Q: An aspartate on a helix, with lysines and other acidic residues close by, marks this site on a bacterial DUF4174 domain-containing protein. The binder is a nanobody, and numbering runs sequentially along each chain.

Target: MLFKTILVLMVNLISMENINHINDLKWNYRVLVVKNNEEIDLSNKINLFKKEFDERDFIIIYTDGQSSFLNNRTMSNYFTKSVLKKIKNFESSNYLFLIGKDGDLKNSYSSEIQIERIFSDVDKMPMRKFEVLKRIKKKS

Starting nanobody: QVQLVESGGALVQPGGSLRLSCAASGFTGTPSRMRWYRQAPGKEREWVAGMNVLLNETSYEDSVKGRFTISRDDARNTVYLQMNSLKPEDTAVYYCNVFRRRDYWGQGTQVTVSS

Computed backbone of the complex, before any changes:
């Protein structure tokens, strides 16, 4: 019993450290990729909506174009490359990139976006409508 | 089969405390999110607290911040909701939700806060 408990903990730790590609997040998370640098830092704006992002199964990934960060954890170079490939045009004027649970880029937004617009866009999606029926509506 | 079993709901006086438990079994992988919802009579179900398991990060509905704490015990495969400073408006059926590619729900546990 003690050996099984130790092994399960070790396996869980290894699994958490094995996020190496943005596609590893598919089907469990929606992803918001956010361009941040020393001149533009959107983290405070996003953190005001932590509840709303959490309820929609989001993970927030920050990138400066060289590195990427998941909750202040610096991700691998391979992970960062997969993020930059997914958003397709880091050099654009857009700063926020919405990736659905299927791993597809759904929309992108300027740094001046009202964050509620992202939620409105998600809430129109069929998968999200189904989630709302299961989570918010009176059905168990 | 995945099963979630809540326990710990009770009748308590205002200002009291309760700890809810949700025992999870039958998962074939690590859940991505663990949450508590509640539903008061005549109202829609509302989100109360959540844990992003990947990040070990918690979040709370504004009305429960500072009073409620979500936590997890990996060894027991159990998620908890510690509820302090309970108020009559906290009266509801509390539901455990676990997300792993889809939502899984428990049957609920009744919390009643009344003098």
């Amino acid at each position: 019993m003690l050996f099984k408990t130790i092994l399960v903990l070790m396996v869980n730790l290894i699994s958490m450290e094995n996020i190496n590609h943005i596609n590893d997040l598919k089907w469990n998370y929606r992803v918001l990729v956010v361009k941040n640098n020393e001149e533009i830092d959107l983290s405070n704006k996003i953190n005001l909506f932590k509840k709303e992002f959490d309820e929609r199964d989001f993970i927030i990934i920050y990138t400066d174009g060289q590195s990427s960060f998941l909750n202040n954890r610096t991700m691998s170079n391979y992970f960062t490359k997969s993020v930059l490939k997914k958003i397709k045009n880091f050099e654009s004027s857009n700063y926020l990139f919405l990736i659905g649970k299927d791993g597809d880029l759904k929309n992108s937004y300027s740094s001046e976006i009202q964050i509620e617009r992202i939620f409105s866009d998600v809430d129109k999606m069929p998968m999200r409508k189904f989630e709302v029926l299961k989570r918010i509506k009176k059905k168990s | 089969q995945v099963q979630l079993v809540e326990s710990g709901g009770a009748l308590v006086q205002p200002g009291g405390s309760l700890r809810l438990s949700c025992a999870a079994s039958g998962f074939t992988g690590t859940p991505s999110r663990m949450r508590w919802y509640r539903q008061a009579p005549g109202k829609e179900r509302e989100w109360v607290a959540g844990m992003n398991v990947l990040l070990n990060e918690t979040s709370y509905e504004d009305s429960v911040k500072g009073r409620f704490t979500i936590s997890r015990d990996d060894a027991r495969n159990t998620v908890y909701l510690q509820m302090n400073s309970l108020k009559p408006e906290d009266t509801a059926v509390y539901y455990c939700n676990v997300f792993r590619r889809r939502d899984y729900w428990g049957q609920g546990t009744q919390v009643t806060v009344s003098s």

How do they meet?

A: The structures are predicted, and every binding outcome is computed from them rather than measured. That aspartate, target Asp54, meets binder Arg33, Arg35 and Ser59. CDR2 reaches target Tyr29 and Ile59, while CDR3 runs from target Trp27 to Arg135.

Q: Each step edits the template, meaning the best binder so far. Is binding better after Asp103→Glu in CDR3?

A: No, it is predicted to be far worse. Asp103 packs against target Arg135 and forms a salt bridge with it, whereas the glutamate variant has no reliable pose. The charge is unchanged, so the extra methylene is the likely problem.

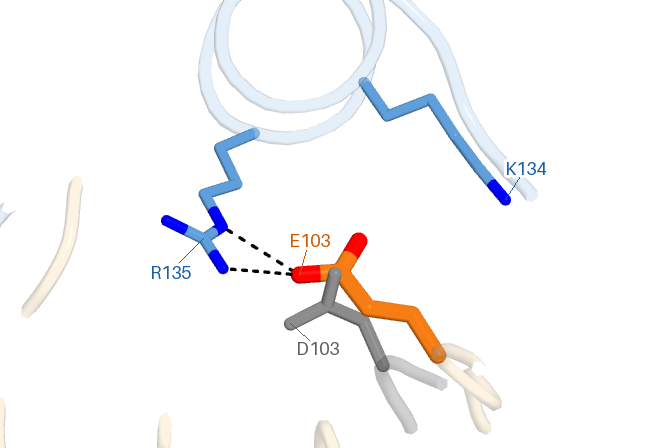
Asp103→Glu near target Lys134 and Arg135, with the old side chain gray, the new one orange and target residues blue. Each close-up shows one of several predicted models, with close polar atoms joined by dashes; the text counts only contacts that most of the models share.

Q: Does Arg100→Asn, also in CDR3, weaken the interaction?

A: No, the modelled interaction is essentially unaffected. Either side chain only grazes target Asn28, which may explain the tolerance, although hydrogen bonds to target Asp54 and Glu55 disappear elsewhere. The template stays.

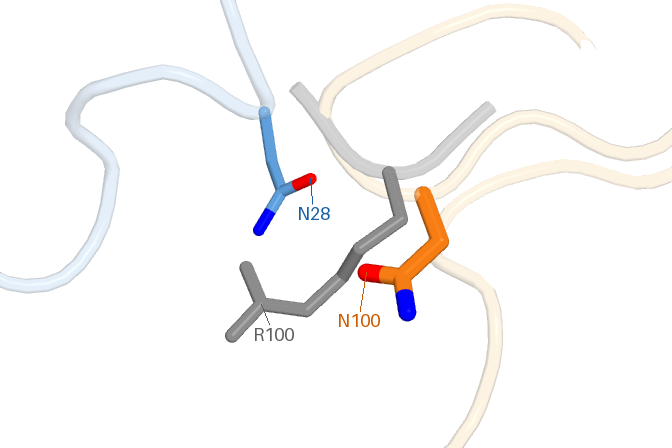
Arg100→Asn beside target Asn28.

Q: Do Leu54→Phe and Thr58→Ile in CDR2, together with Phe99→Tyr in CDR3, strengthen binding?

A: No, predicted binding gets much weaker. In the template, Leu54 rests on target Tyr29, Thr58 brushes target Lys50, and Phe99 lies against target Asn28 and Lys101. The variant has no dependable pose, and the blame cannot be divided among the three edits.

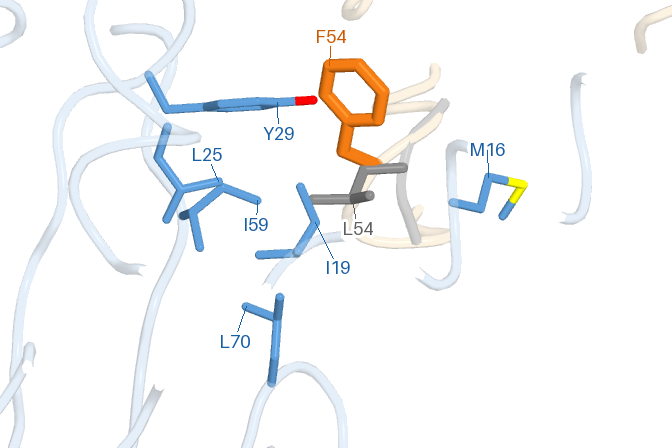
Leu54→Phe overlaid on the template's pose, near target Met16, Ile19 and Tyr29.

Q: Is binding better after Leu54→Tyr alone?

A: No, the prediction is far worse. Leucine's packing on target Tyr29 gives way to an uncertain pose. Both variants with a ring here fare badly, suggesting that this largely nonpolar patch has little room for one.

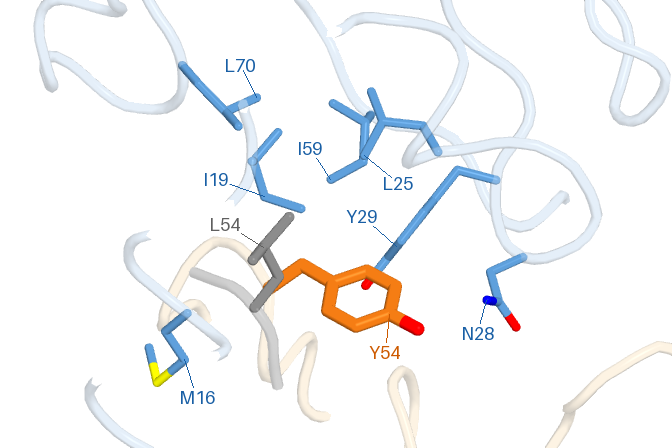
Leu54→Tyr overlaid on the template's pose, near target Met16, Ile19 and Tyr29.

Q: Does Phe99→Ile weaken the interaction?

A: No, the computed interaction tightens, and this becomes the template. Isoleucine gives up the ring's packing on target Asn28 and Lys101 and only skims target Asp57 and Arg135. Binder Leu54 gains packing on target Ile19, which may help, but other contacts are lost, so the gain is not clearly explained.

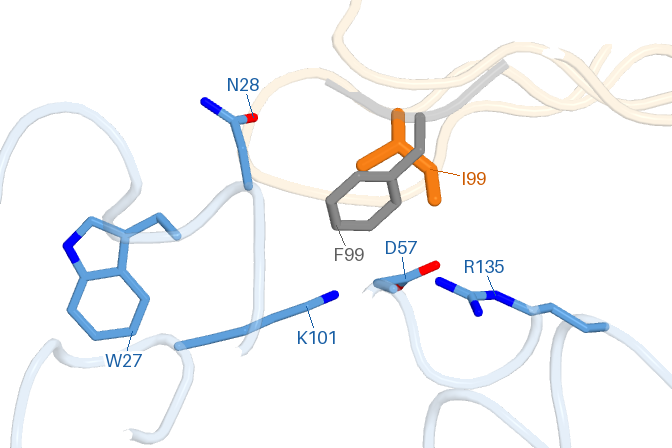
Phe99→Ile among target Asn28, Asp57, Lys101 and Arg135.

Q: Does Glu57→Leu in CDR2 strengthen binding?

A: Yes, it strengthens predicted binding and is carried forward. A salt bridge to target Lys50 is traded for packing on target Lys50 and Asp54. The pose shifts, and binder Arg33 gains hydrogen bonds to target Asn28. Exposed salt bridges are often worth little, and removing an acid near target Asp54 may ease repulsion.

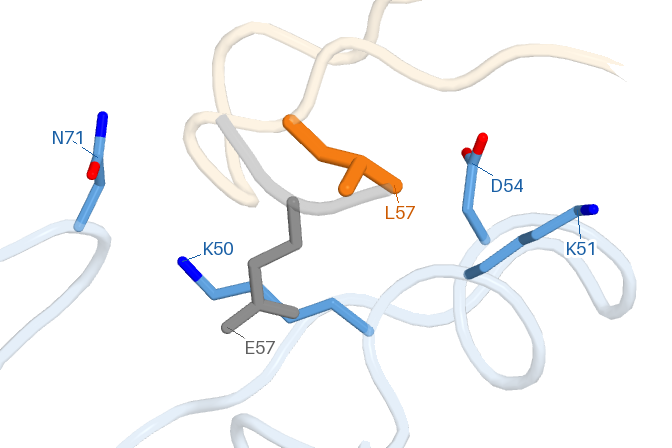
Glu57→Leu beside target Lys50 and Asp54.

Q: Is binding better after Arg100→Ile?

A: No, it is expected to be far worse. In this template Arg100 forms a salt bridge with target Glu17, and with isoleucine no convincing pose emerges. Asparagine is tolerated in the starting design, which lacks that bridge, so either the bridge now matters or the loop dislikes a branched, nonpolar residue.

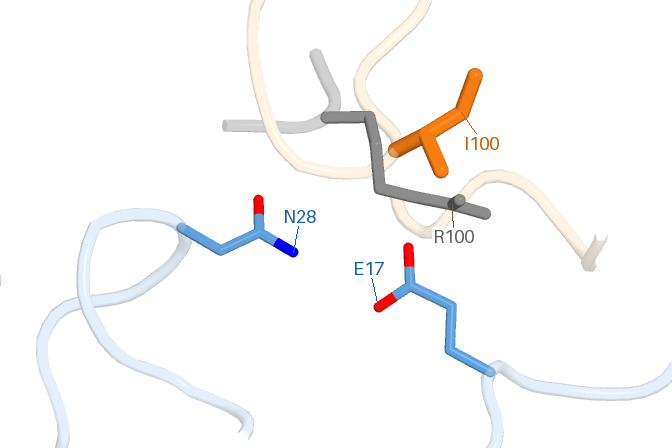
Arg100→Ile overlaid on the template's pose, with target Glu17 and Asn28.

Q: Do Thr30→Ser in CDR1, Asn52→Gln in CDR2 and Ile99→Phe weaken the interaction?

A: No, the modelled interaction tightens, and all three enter the template. The pose shifts, with position 30 moving from light contact with target Ile14 and Ser15 to light contact with target Val11. Gln52 packs on target Tyr29, whereas asparagine hydrogen-bonds to target Asp54, against which binder Arg33 now packs. Phe99 regains target Asn28 and Lys101. No single edit can take the credit, so phenylalanine's return does not show that it beats isoleucine.

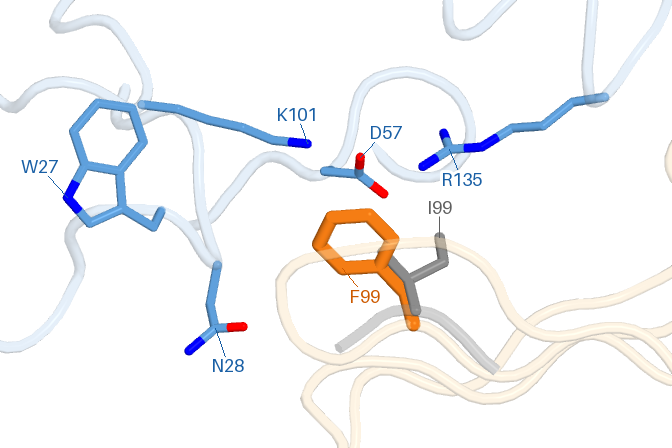
Ile99→Phe near target Asn28 and Lys101, with the previous binder overlaid on the new pose.

Q: Does Arg33→Asn in CDR1 strengthen binding?

A: No, computed binding gets much weaker. Arginine packs on target Asp54 and Asp57, forms a salt bridge with the former, and hydrogen-bonds to the backbone of target Asp57 and Phe58. Asparagine only grazes those aspartates and target Tyr29, and the pose moves. It probably lacks the reach and charge that this acidic patch calls for.

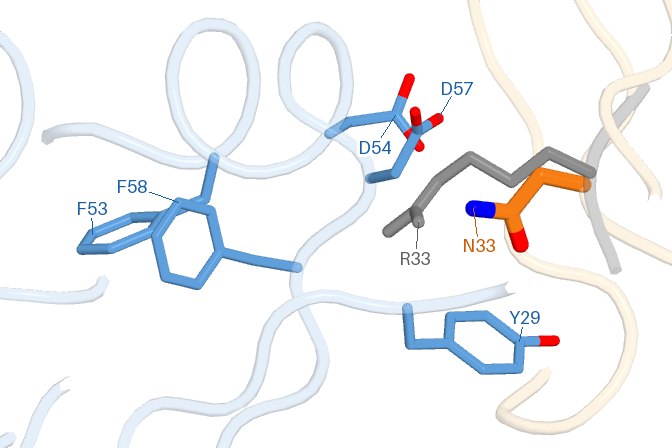
Arg33→Asn facing target Tyr29, Asp54, Asp57 and Phe58.

Q: Is binding better after Asp103→Asn?

A: No, the prediction is far worse, with no trustworthy pose. Asparagine is about the size of aspartate but cannot form its salt bridge with target Arg135, which suggests that the charge matters too.

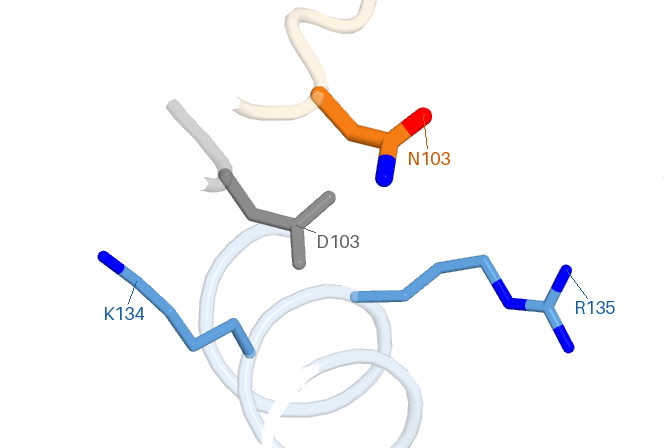
Asp103→Asn near target Lys134 and Arg135.

Q: Does Asp103→Glu weaken the interaction in the current template?

A: Yes, it greatly weakens the predicted interaction. Glutamate keeps the packing and salt bridge with target Arg135, but the pose shifts. Binder Arg33 swaps its bridge from target Asp54 to Asp57, loses its bond to the backbone of target Phe58, and nears the like charge of target Arg135. The longer acid seems to hold its partner at the expense of the wider fit.

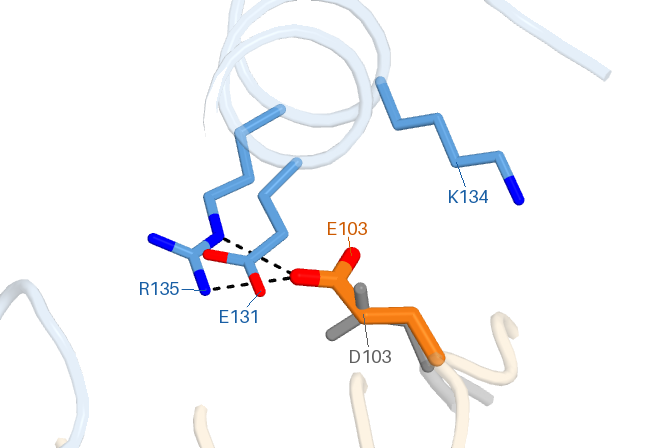
Glu replacing Asp103 near target Glu131, Lys134 and Arg135.

Q: Does Arg33→Tyr strengthen binding?

A: No, modelled binding gets much weaker, and the pose is uncertain. Tyrosine offers bulk and a hydroxyl, but presumably cannot replace arginine's charge pairing with target Asp54 or its several backbone hydrogen bonds.

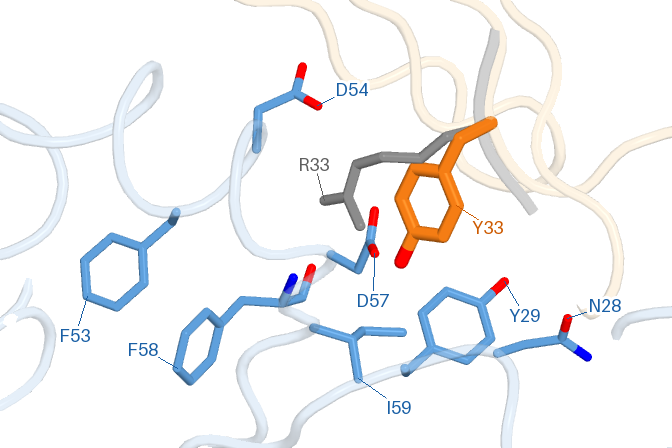
Arg33→Tyr overlaid on the template's pose, near target Asp54, Asp57 and Phe58.

Q: Is binding better after Asn56→Gly in CDR2?

A: No, it is predicted to be far worse. Neither residue makes lasting contact with the target, so contacts do not explain it. Glycine might loosen the loop that presents binder Leu54, Leu55 and Leu57.

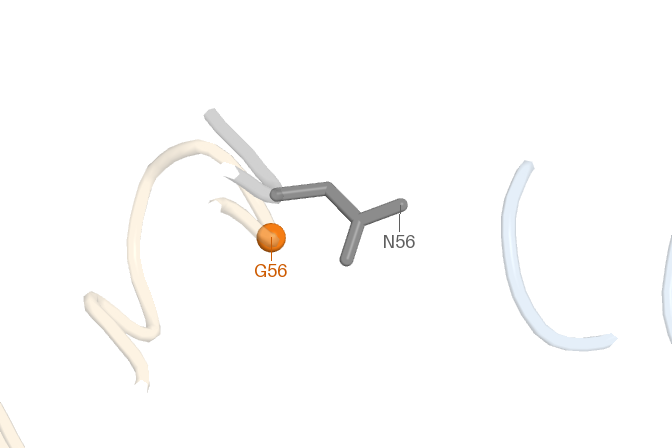
Asn56→Gly, with no target residue close enough to draw.

Q: Do Gly50→Asn, Leu57→Ala and Thr58→Leu, all in CDR2, weaken the interaction?

A: Yes, the computed interaction weakens greatly. Position 50 just brushes target Asp54 either way. Ala57 loses the packing that leucine makes on target Asn71 in this template, and Leu58 loses a faint touch on target Lys50. Binder Arg33 and Asp103 also lose some packing, and the edits' separate effects are unknown.

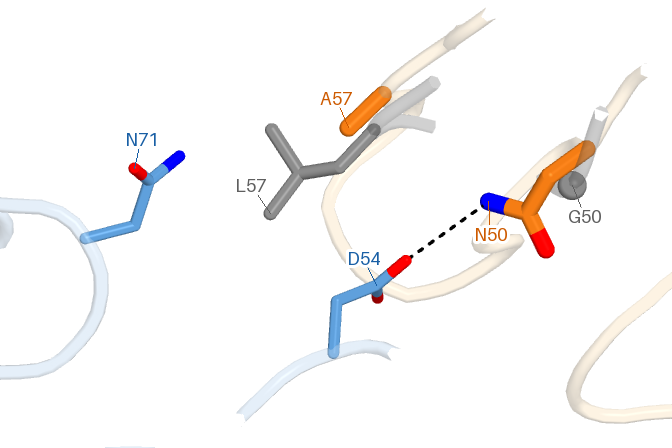
Leu57→Ala and Gly50→Asn with target Asp54 and Asn71.

Q: Do Arg100→Ile, Arg102→Gly and Asp103→Glu in CDR3 strengthen binding?

A: No, predicted binding gets much weaker. Position 100 loses its light touch on target Asn28, and position 102 has no stable contact before or after. Glu103 hydrogen-bonds to the backbone of target Lys134 instead of pairing with target Arg135. The pose shifts, and binder Arg33 loses its bridge to target Asp54. Ile100 and Glu103 each fare badly alone, so Gly102 cannot be judged.

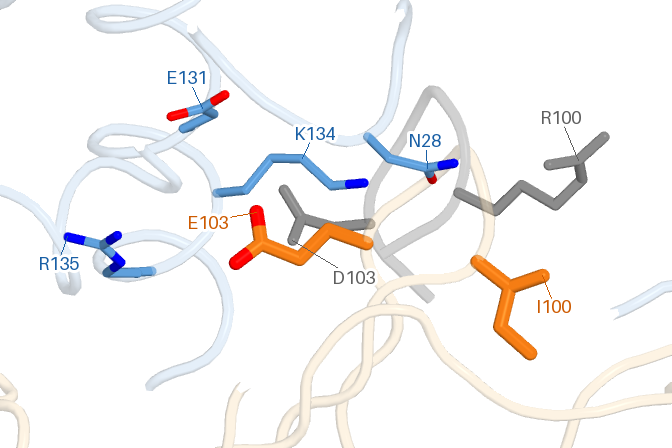
Asp103→Glu and Arg100→Ile with target Asn28, Lys134 and Arg135.

Q: Which design comes out best?

A: The one carrying Thr30→Ser, Asn52→Gln and Glu57→Leu, with Phe99 restored. It has a confidently modelled interface and is predicted to bind far better than the starting nanobody.

Its sequence: QVQLVESGGALVQPGGSLRLSCAASGFTGSPSRMRWYRQAPGKEREWVAGMQVLLNLTSYEDSVKGRFTISRDDARNTVYLQMNSLKPEDTAVYYCNVFRRRDYWGQGTQVTVSS

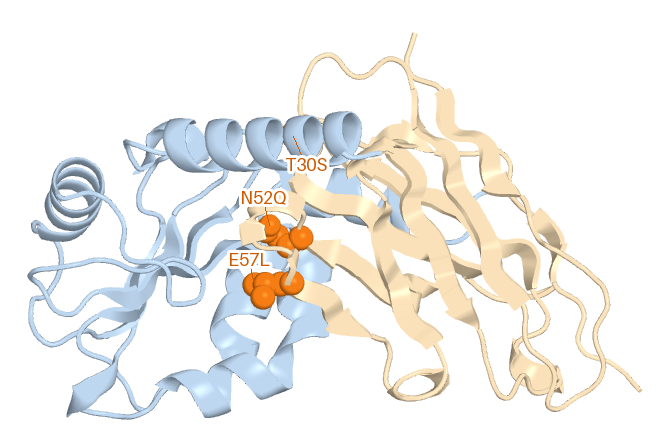
The final complex, with the target pale blue, the binder pale orange and side chains that differ from the start as orange spheres.

Q: What does this target want from a binder?

A: The predictions favor arginine at binder position 33, facing target Asp54 and Asp57, and a short acid, Asp103, against target Arg135. Binder Arg35 also pairs with those aspartates, though it is never varied.

In CDR2 they favor Leu54 against target Met16 and Ile19, and leucine over glutamate at position 57. The untested Leu55 covers target Ile59, Leu70 and Asn71. Ser30 and Gln52 are supported only as part of a group, and position 99 can take phenylalanine or isoleucine, depending on context.

They argue against neutral replacements for Arg33, a longer or uncharged residue at 103, rings at 54, isoleucine at 100 and glycine at 56, even though that last position makes no lasting contact with the target.